The binder covered a surface of the XisI protein from a Poribacteria bacterium made up of two helices and their neighbouring loops, where hydrophobic side chains lay among charged ones. The starting design was a 94-residue minibinder. All structures and outcomes described here were computed, and none was measured.

Target sequence: MDRQRVVGRDYPSIIKQILTEYSQIKPANGEFEQEVIFDDTGKHYQLLQIGWIEGKKRVFRPVIHIDIKEDRIWIQYDGIEDGVTRELLAAGIPKDKIVLGFHSPSMRKYTEYAVE

Starting binder sequence: SMSEELRELLYDPYKEVLAKAAEVKDPQLQAALRFLVIHVLVDVSEEEIRKAVKDEKAFEELKKELTEKAKKYVKDAEEIVEILAEFIKEVFSQ

Structure prediction before any mutation:
Amino acid sequence: MDRQRVVGRDYPSIIKQILTEYSQIKPANGEFEQEVIFDDTGKHYQLLQIGWIEGKKRVFRPVIHIDIKEDRIWIQYDGIEDGVTRELLAAGIPKDKIVLGFHSPSMRKYTEYAVE
Amino acid sequence: SMSEELRELLYDPYKEVLAKAAEVKDPQLQAALRFLVIHVLVDVSEEEIRKAVKDEKAFEELKKELTEKAKKYVKDAEEIVEILAEFIKEVFSQ
């Protein structure tokens, strides 16, 4: 079966497509490269910014870090103001499969997303 | 929130703009346009957009708003928003 035709059910493929697309966007400020790091064995997916501000200050920082744990998508770090969750929802992933990992466990129960 | 609900349920005009962005051949421009639809455009109501496409002054104000929000994320935001604006006119004038 063609995995691209079942994208909504293959979480690693959906996540990698989102982060790869983000890596192609030229950042608004600075001379940053946006690099992806994908570990399919450990189910870790990250987007980084690497570069320089005005040629003098080193930039090395995460933009997004996502883990897959027990059939849940954990957003461990989210540098997008509106939330990378918009991309996951648009791809058809239901809210009960998404955990806002950057919130404490007690805070997660006040969201529309999964607690764990 | 209303914005999260709109993201989950992208409906015909927003999906059509997204489809036009997806046909752009340049991968960097395509990625930027799709990003702006999902993270910026969906927060503007269909009613506001339909009014804007009928009134040149309102449309310039919409473009300025979209550009200011896009500047947080993308280089060359003014140029990219001009392209997005053409897709908006094509879809929301119908």

The binder's second helix supplied most of the initial contacts. Its Ala31 and Phe35 lay against target Ile25, while its Ile38, His39 and Asp43 gathered around target Arg86. The fourth helix and the loop after it reached target Glu81 and Lys26.

## Candidate 1

R7Y/K75V came out behind the starting design in the prediction and was dropped. Binder Arg7 had no steady contact, whereas Lys75 had formed a backbone-to-backbone hydrogen bond with target Lys26. No reliable pose emerged. Branched valine may have constrained that loop, although the tyrosine could also have been responsible.

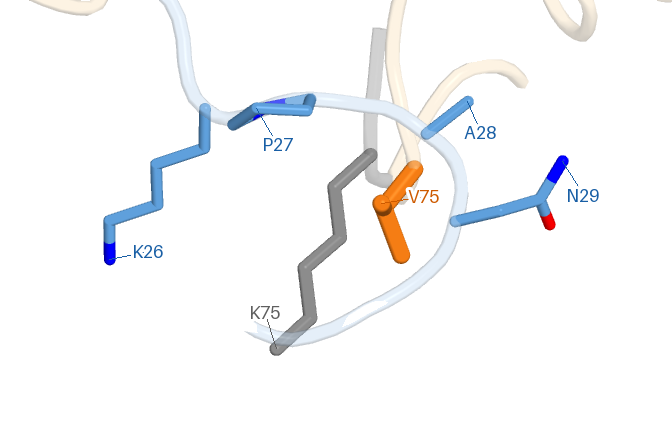
K75V overlaid on the earlier pose near target Lys26 and Pro27, with the old side chain gray, the new one orange and target residues blue. The close-ups each come from a single predicted structure, whose polar contacts are dashed; the text counts only contacts that most of the models share.

## Candidate 2

K75G came out ahead in the prediction and became the best design so far. The backbone bond to target Lys26 survived without the side chain, and glycine's flexibility may have eased the loop's fit. Elsewhere, binder Ser3 and Leu6 gained contact with target Leu89, and Leu6 with Arg86, while binder Gln28 stopped resting against Lys26.

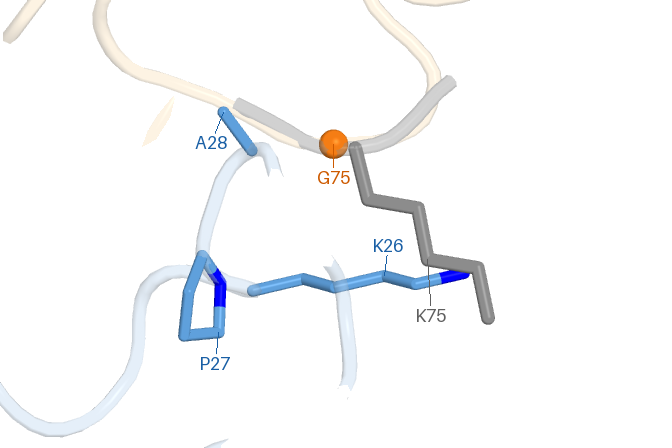
K75G beside target Lys26, Pro27 and Ala28.

## Candidate 3

S3F/A32F/D43E/K71V fell far behind, with no trustworthy pose, and was discarded. Binder Ser3 had lain against target Leu89 and Lys95, and Asp43 had paired with Arg86 despite the nearby negative charge of Asp82. Binder Ala32 and Lys71 had only grazed the target. Crowding by the phenylalanines was one possible cause.

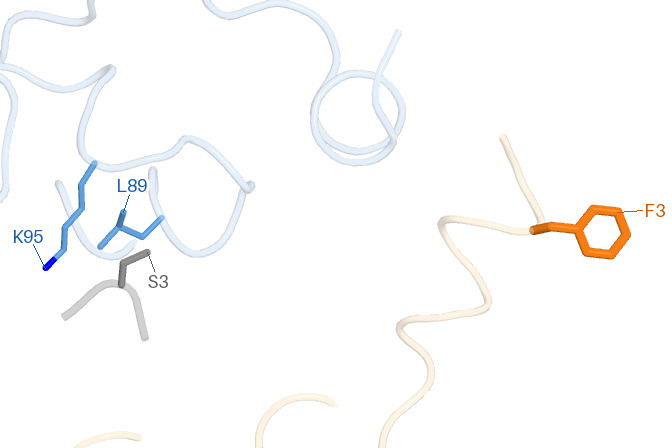
S3F overlaid on the earlier pose near target Leu89 and Lys95.

## Candidate 4

The prediction put A31S/K72I far behind, and neither substitution was kept. Binder Ala31 had nestled against target Glu21 and Ile25, while Lys72 then only brushed Ala28 and Glu81. The complex could not be modelled with confidence, perhaps because a hydroxyl suited Ile25 poorly or because a positive charge near Glu81 was lost.

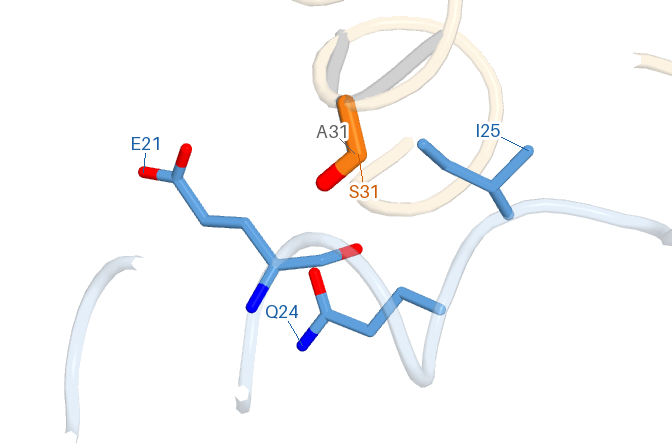
A31S overlaid on the earlier pose near target Glu21, Gln24 and Ile25.

## Candidate 5

Q28R/R34K moved ahead in the prediction and was adopted. At binder position 28, a hydrogen bond to the backbone of target Gln24 gave way to packing against that residue. Binder Lys34 kept the salt bridge to Glu21 but lacked the one arginine had made to Glu87. These losses did not explain the gain.

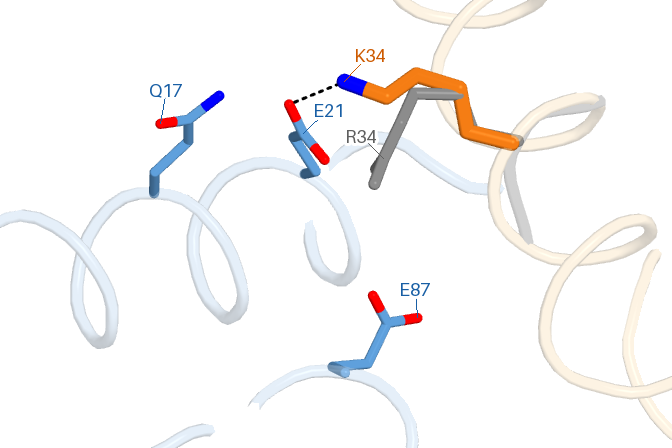
R34K with target Gln17, Glu21 and Glu87.

## Candidate 6

K72R/Y73K came out about level with the best design so far and was not retained. Binder Arg72 preserved lysine's salt bridge to target Glu81. Lys73 replaced tyrosine's glancing contacts with bridges to Glu81 and Asp82, and binder Ile38 gained contact with Ala90. The charges matched, but exposed salt bridges often add little because they compete with water.

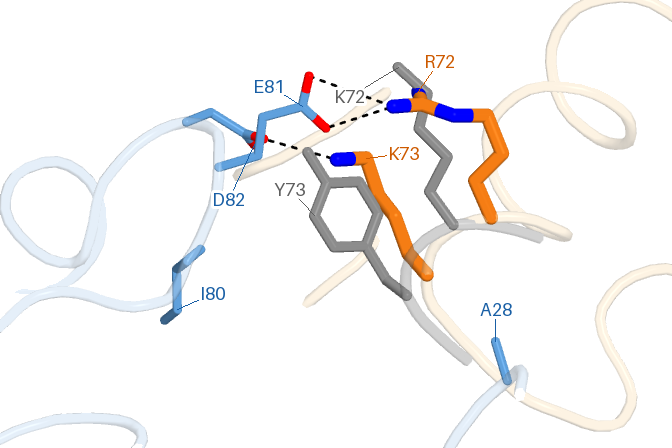
Y73K/K72R near target Ile80, Glu81 and Asp82.

## Candidate 7

E4Q/R28S/K72R/Y73K came out ahead, and all four substitutions were carried forward. Binder Ser28 restored the hydrogen bond to the backbone of target Gln24, while position 4 had no steady contact before or after. Arg72 and Lys73 bridged the acidic loop as in the previous candidate, and binder His39 lost contact with Asp82. Since K72R/Y73K alone had been neutral, the gain presumably required E4Q, R28S or both.

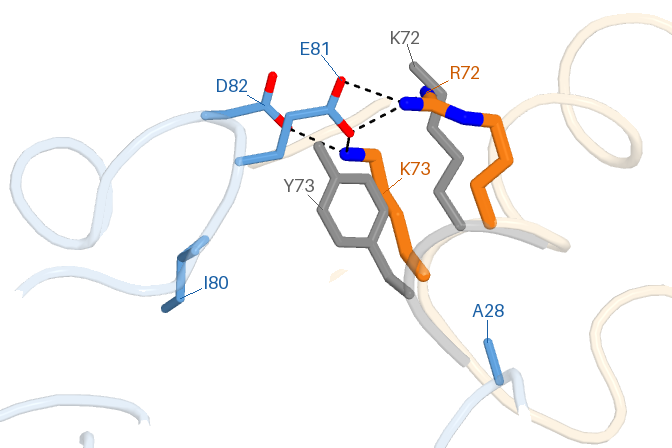
Y73K/K72R with target Ala28, Glu81 and Asp82.

## Candidate 8

K34H/G75I finished far behind in the prediction and was set aside. Binder Lys34 had paired with target Glu21, a role that shorter, mostly neutral histidine would fill poorly. Isoleucine put a branched side chain where Gly75 had bonded to the Lys26 backbone. Either could have accounted for the absence of a credible pose.

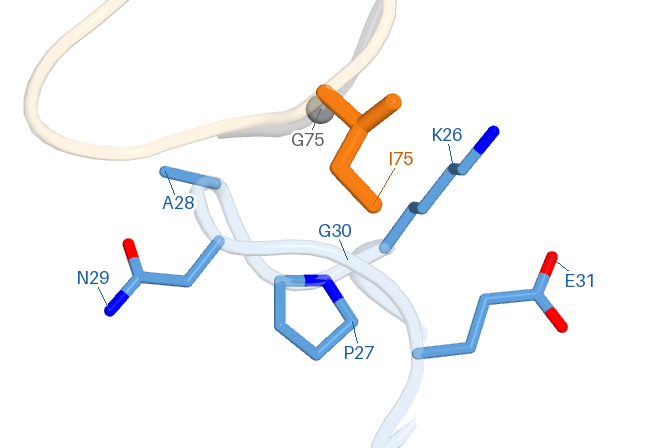
G75I overlaid on the earlier pose along target Lys26 to Glu31.

## Candidate 9

M2G/K15I/H39Y/V74I also came out far behind, without a dependable pose, and was rejected. Binder His39 had rested against target Arg86 and hydrogen-bonded to Glu87, and Val74 had touched Ile25. Larger replacements may have crowded both sites. Binder Met2 and Lys15 had made little or no contact.

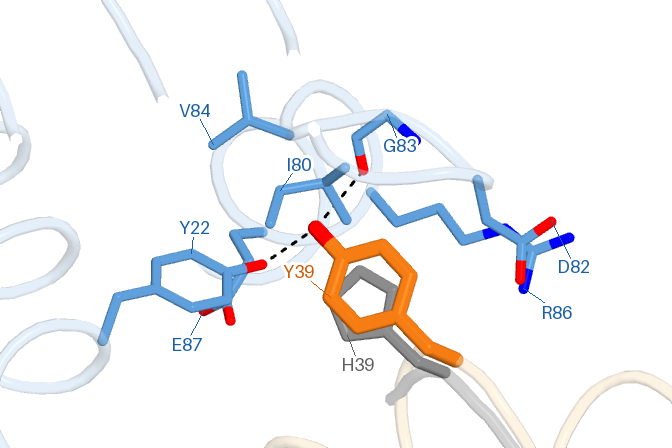
H39Y among target Tyr22, Asp82, Arg86 and Glu87.

## Candidate 10

With A31R/I38S the design dropped far behind, and the pair was abandoned. Arginine probably needed more room than binder Ala31 had occupied against target Glu21 and Ile25. Serine could still offer Ile38's backbone hydrogen bond to Arg86, but hardly its packing against Arg86, Glu87 and Ala90. The binder was not placed reliably.

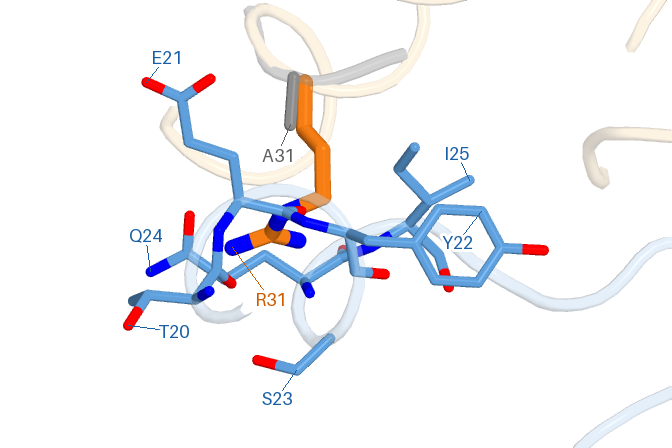
A31R overlaid on the earlier pose near target Glu21, Gln24 and Ile25.

## Candidate 11

Y11S/E16K came out ahead in the prediction and became the best design so far. Neither binder position, one in a loop and the other in the first helix, touched the target steadily before or after. The contacts offered no explanation, though an effect on the binder's fold or net charge was possible.

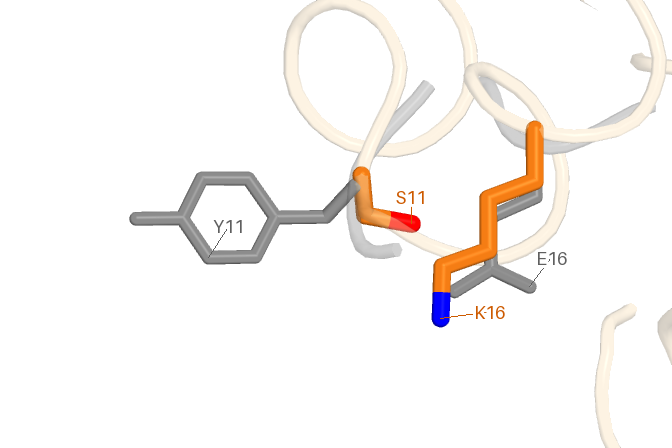
Y11S/E16K, with no target residue close enough to be drawn.

## Candidate 12

M2Q left the prediction essentially unchanged, so methionine stayed. Binder Met2 had lain against target Leu89, whereas polar glutamine only skimmed Lys95 and Glu112. This hydrophobic contact near the chain's end appeared dispensable.

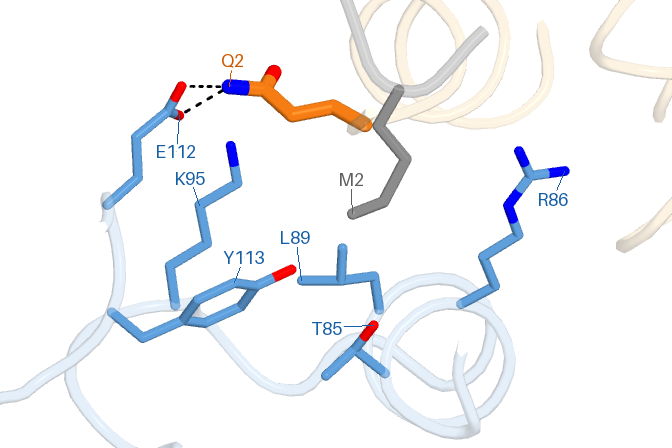
M2Q near target Leu89, Lys95 and Glu112.

## Candidate 13

L9V/P27D came out neither ahead nor behind and was not adopted. Binder position 9 lost a faint contact with target Leu89, and position 27 still only grazed Gln24, consistent with both being peripheral. Binder His39 gained contact with Asp82, while Met2 lost its packing with Leu89.

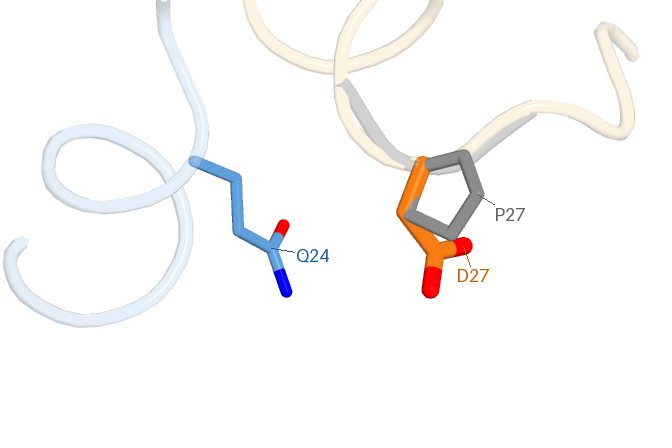
P27D beside target Gln24.

## Candidate 14

The prediction left A31I/D76K far behind, with no convincing pose, and it was dropped. Isoleucine added bulk where binder Ala31 had met target Glu21 and Ile25. Binder Asp76 had packed and formed a salt bridge with target Lys26, so reversing its charge probably turned attraction into repulsion. The two effects could not be separated.

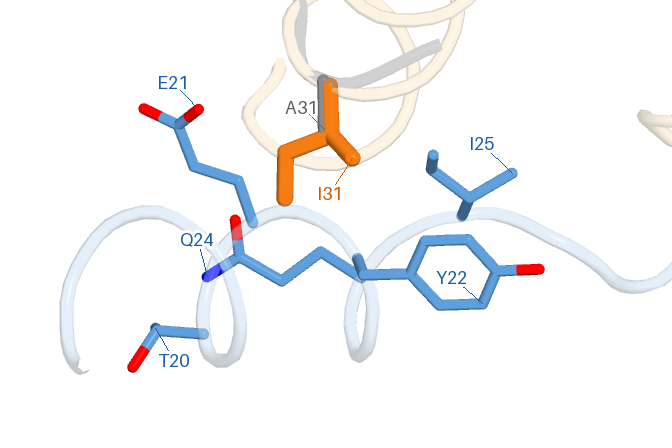
A31I overlaid on the earlier pose near target Glu21, Tyr22 and Ile25.

## Candidate 15

E5G/K34R came out behind and was not kept. Glycine removed binder Glu5's salt bridge to target Lys95, along with its unfavourable proximity to Glu112. Arg34 bridged to Glu21 just as lysine had. The lost bridge might explain the decline, but a preference for lysine at position 34 would also fit this result and candidate 5.

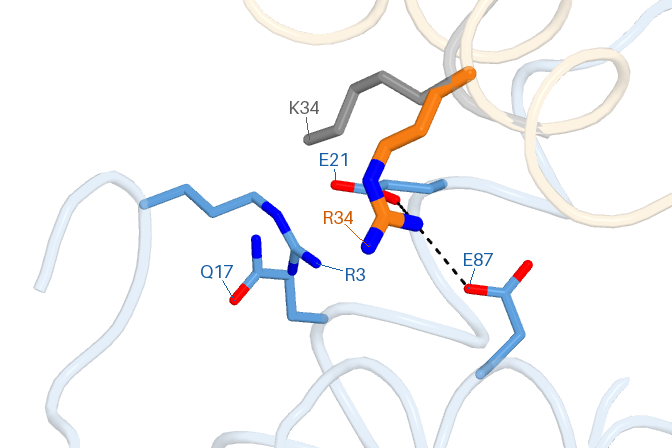
K34R with target Gln17, Glu21 and Glu87.

## Candidate 16

M2A/L6Q/K34Y/R72D landed far behind in the prediction and was discarded. Binder Met2 and Leu6 had covered target Leu89, with Leu6 also reaching Arg86 and Ala90. Tyrosine removed the positive partner of Glu21, and aspartate put a like charge near Glu81. No pose was well supported, and no single substitution could be blamed.

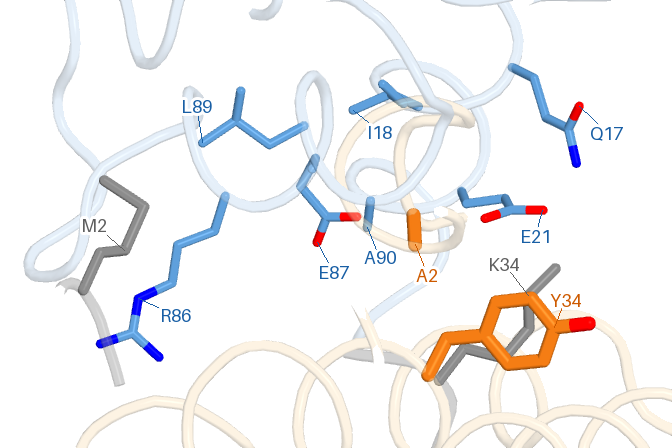
K34Y/M2A overlaid on the earlier pose near target Glu21, Glu87 and Leu89.

## Candidate 17

A31S/K34Q/F35L/G75W trailed far behind, lacked a reliable pose and was rejected. Binder Phe35 had fitted against target Tyr22, Ile25 and Ile80, a hydrophobic patch that leucine might fill less completely. The other substitutions added polarity beside Ile25, removed the charge facing Glu21 and introduced bulk at the backbone contact with Lys26.

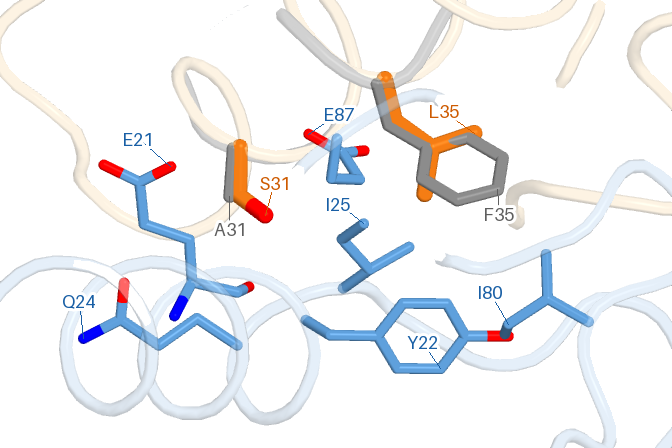
F35L/A31S overlaid on the earlier pose near target Tyr22, Ile25 and Ile80.

## Candidate 18

P27F/K73Q came out far behind, with its placement uncertain, and was set aside. Neutral glutamine could not reproduce binder Lys73's salt bridges to target Glu81 and Asp82. Earlier designs had managed with tyrosine there, however, so the bulky ring replacing Pro27 near target Gln24 may have mattered too.

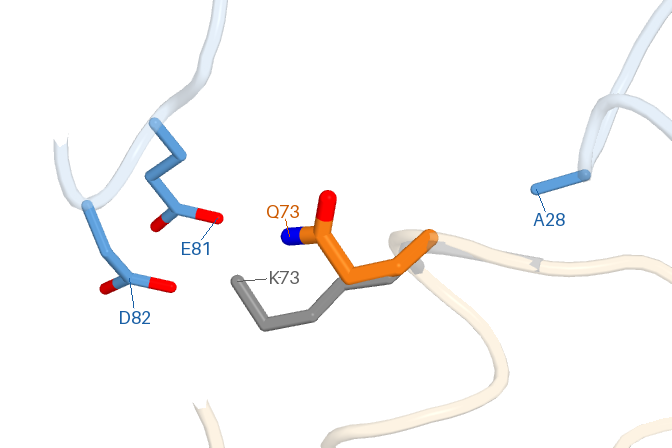
K73Q overlaid on the earlier pose near target Glu81 and Asp82.

## Candidate 19

S28I/G75K fell far behind in the prediction and was not carried forward. No dependable pose was found. Isoleucine's side chain could not make binder Ser28's hydrogen bond to the backbone of target Gln24. Lysine at position 75 had bonded to Lys26 in the starting design, which cast suspicion on S28I without isolating it.

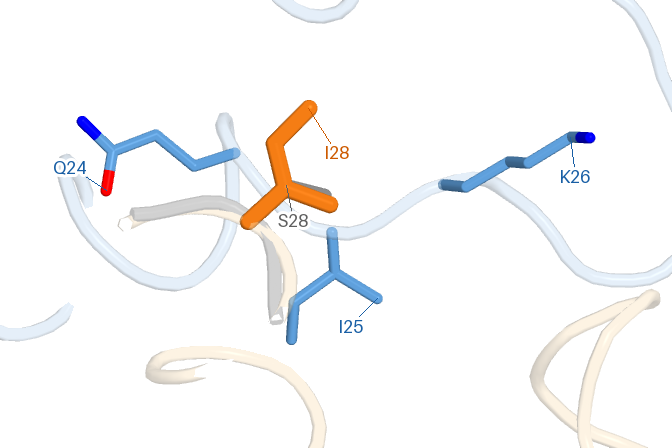
S28I overlaid on the earlier pose near target Gln24, Ile25 and Lys26.

## The resulting design

Candidate 11 was the best overall. It differed from the start by E4Q/Y11S/E16K/Q28S/R34K/K72R/Y73K/K75G and came out far ahead of it in the prediction, with a confidently modelled interface.

Final binder sequence: SMSQELRELLSDPYKKVLAKAAEVKDPSLQAALKFLVIHVLVDVSEEEIRKAVKDEKAFEELKKELTEKAKRKVGDAEEIVEILAEFIKEVFSQ

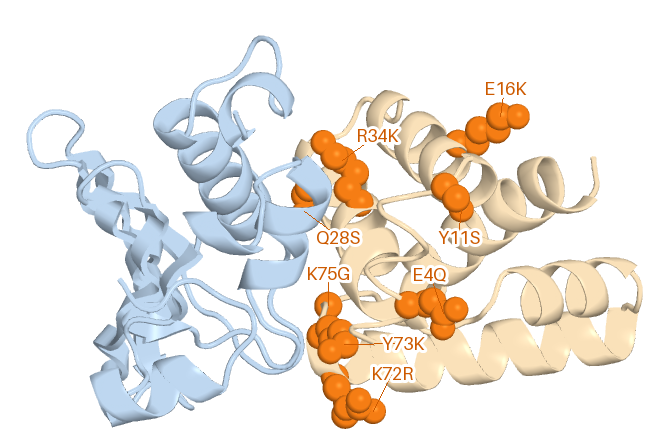
The final complex, with the target pale blue, the binder pale orange and side chains that differ from the start as orange spheres.

The predictions favoured a binder that covered the target's hydrophobic residues and complemented the charges around them. The best design placed small Ala31, aromatic Phe35 and Val74 against target Ile25, with Leu6, Ile38 and His39 around Arg86. It held positive residues at position 34 for target Glu21 and at 72 and 73 for the Glu81–Asp82 loop, and acidic ones at 5, 43 and 76 for target Lys95, Arg86 and Lys26. Binder Ser28 and Gly75 hydrogen-bonded to the target backbone, and glycine at 75 was the only gain traced to a single substitution.

The predictions disfavoured designs that replaced the binder's Ala31, put bulk at 75, removed the charge at 34, or reversed it at 72 or 76. Those substitutions always came with others, so each remained a caution rather than a rule.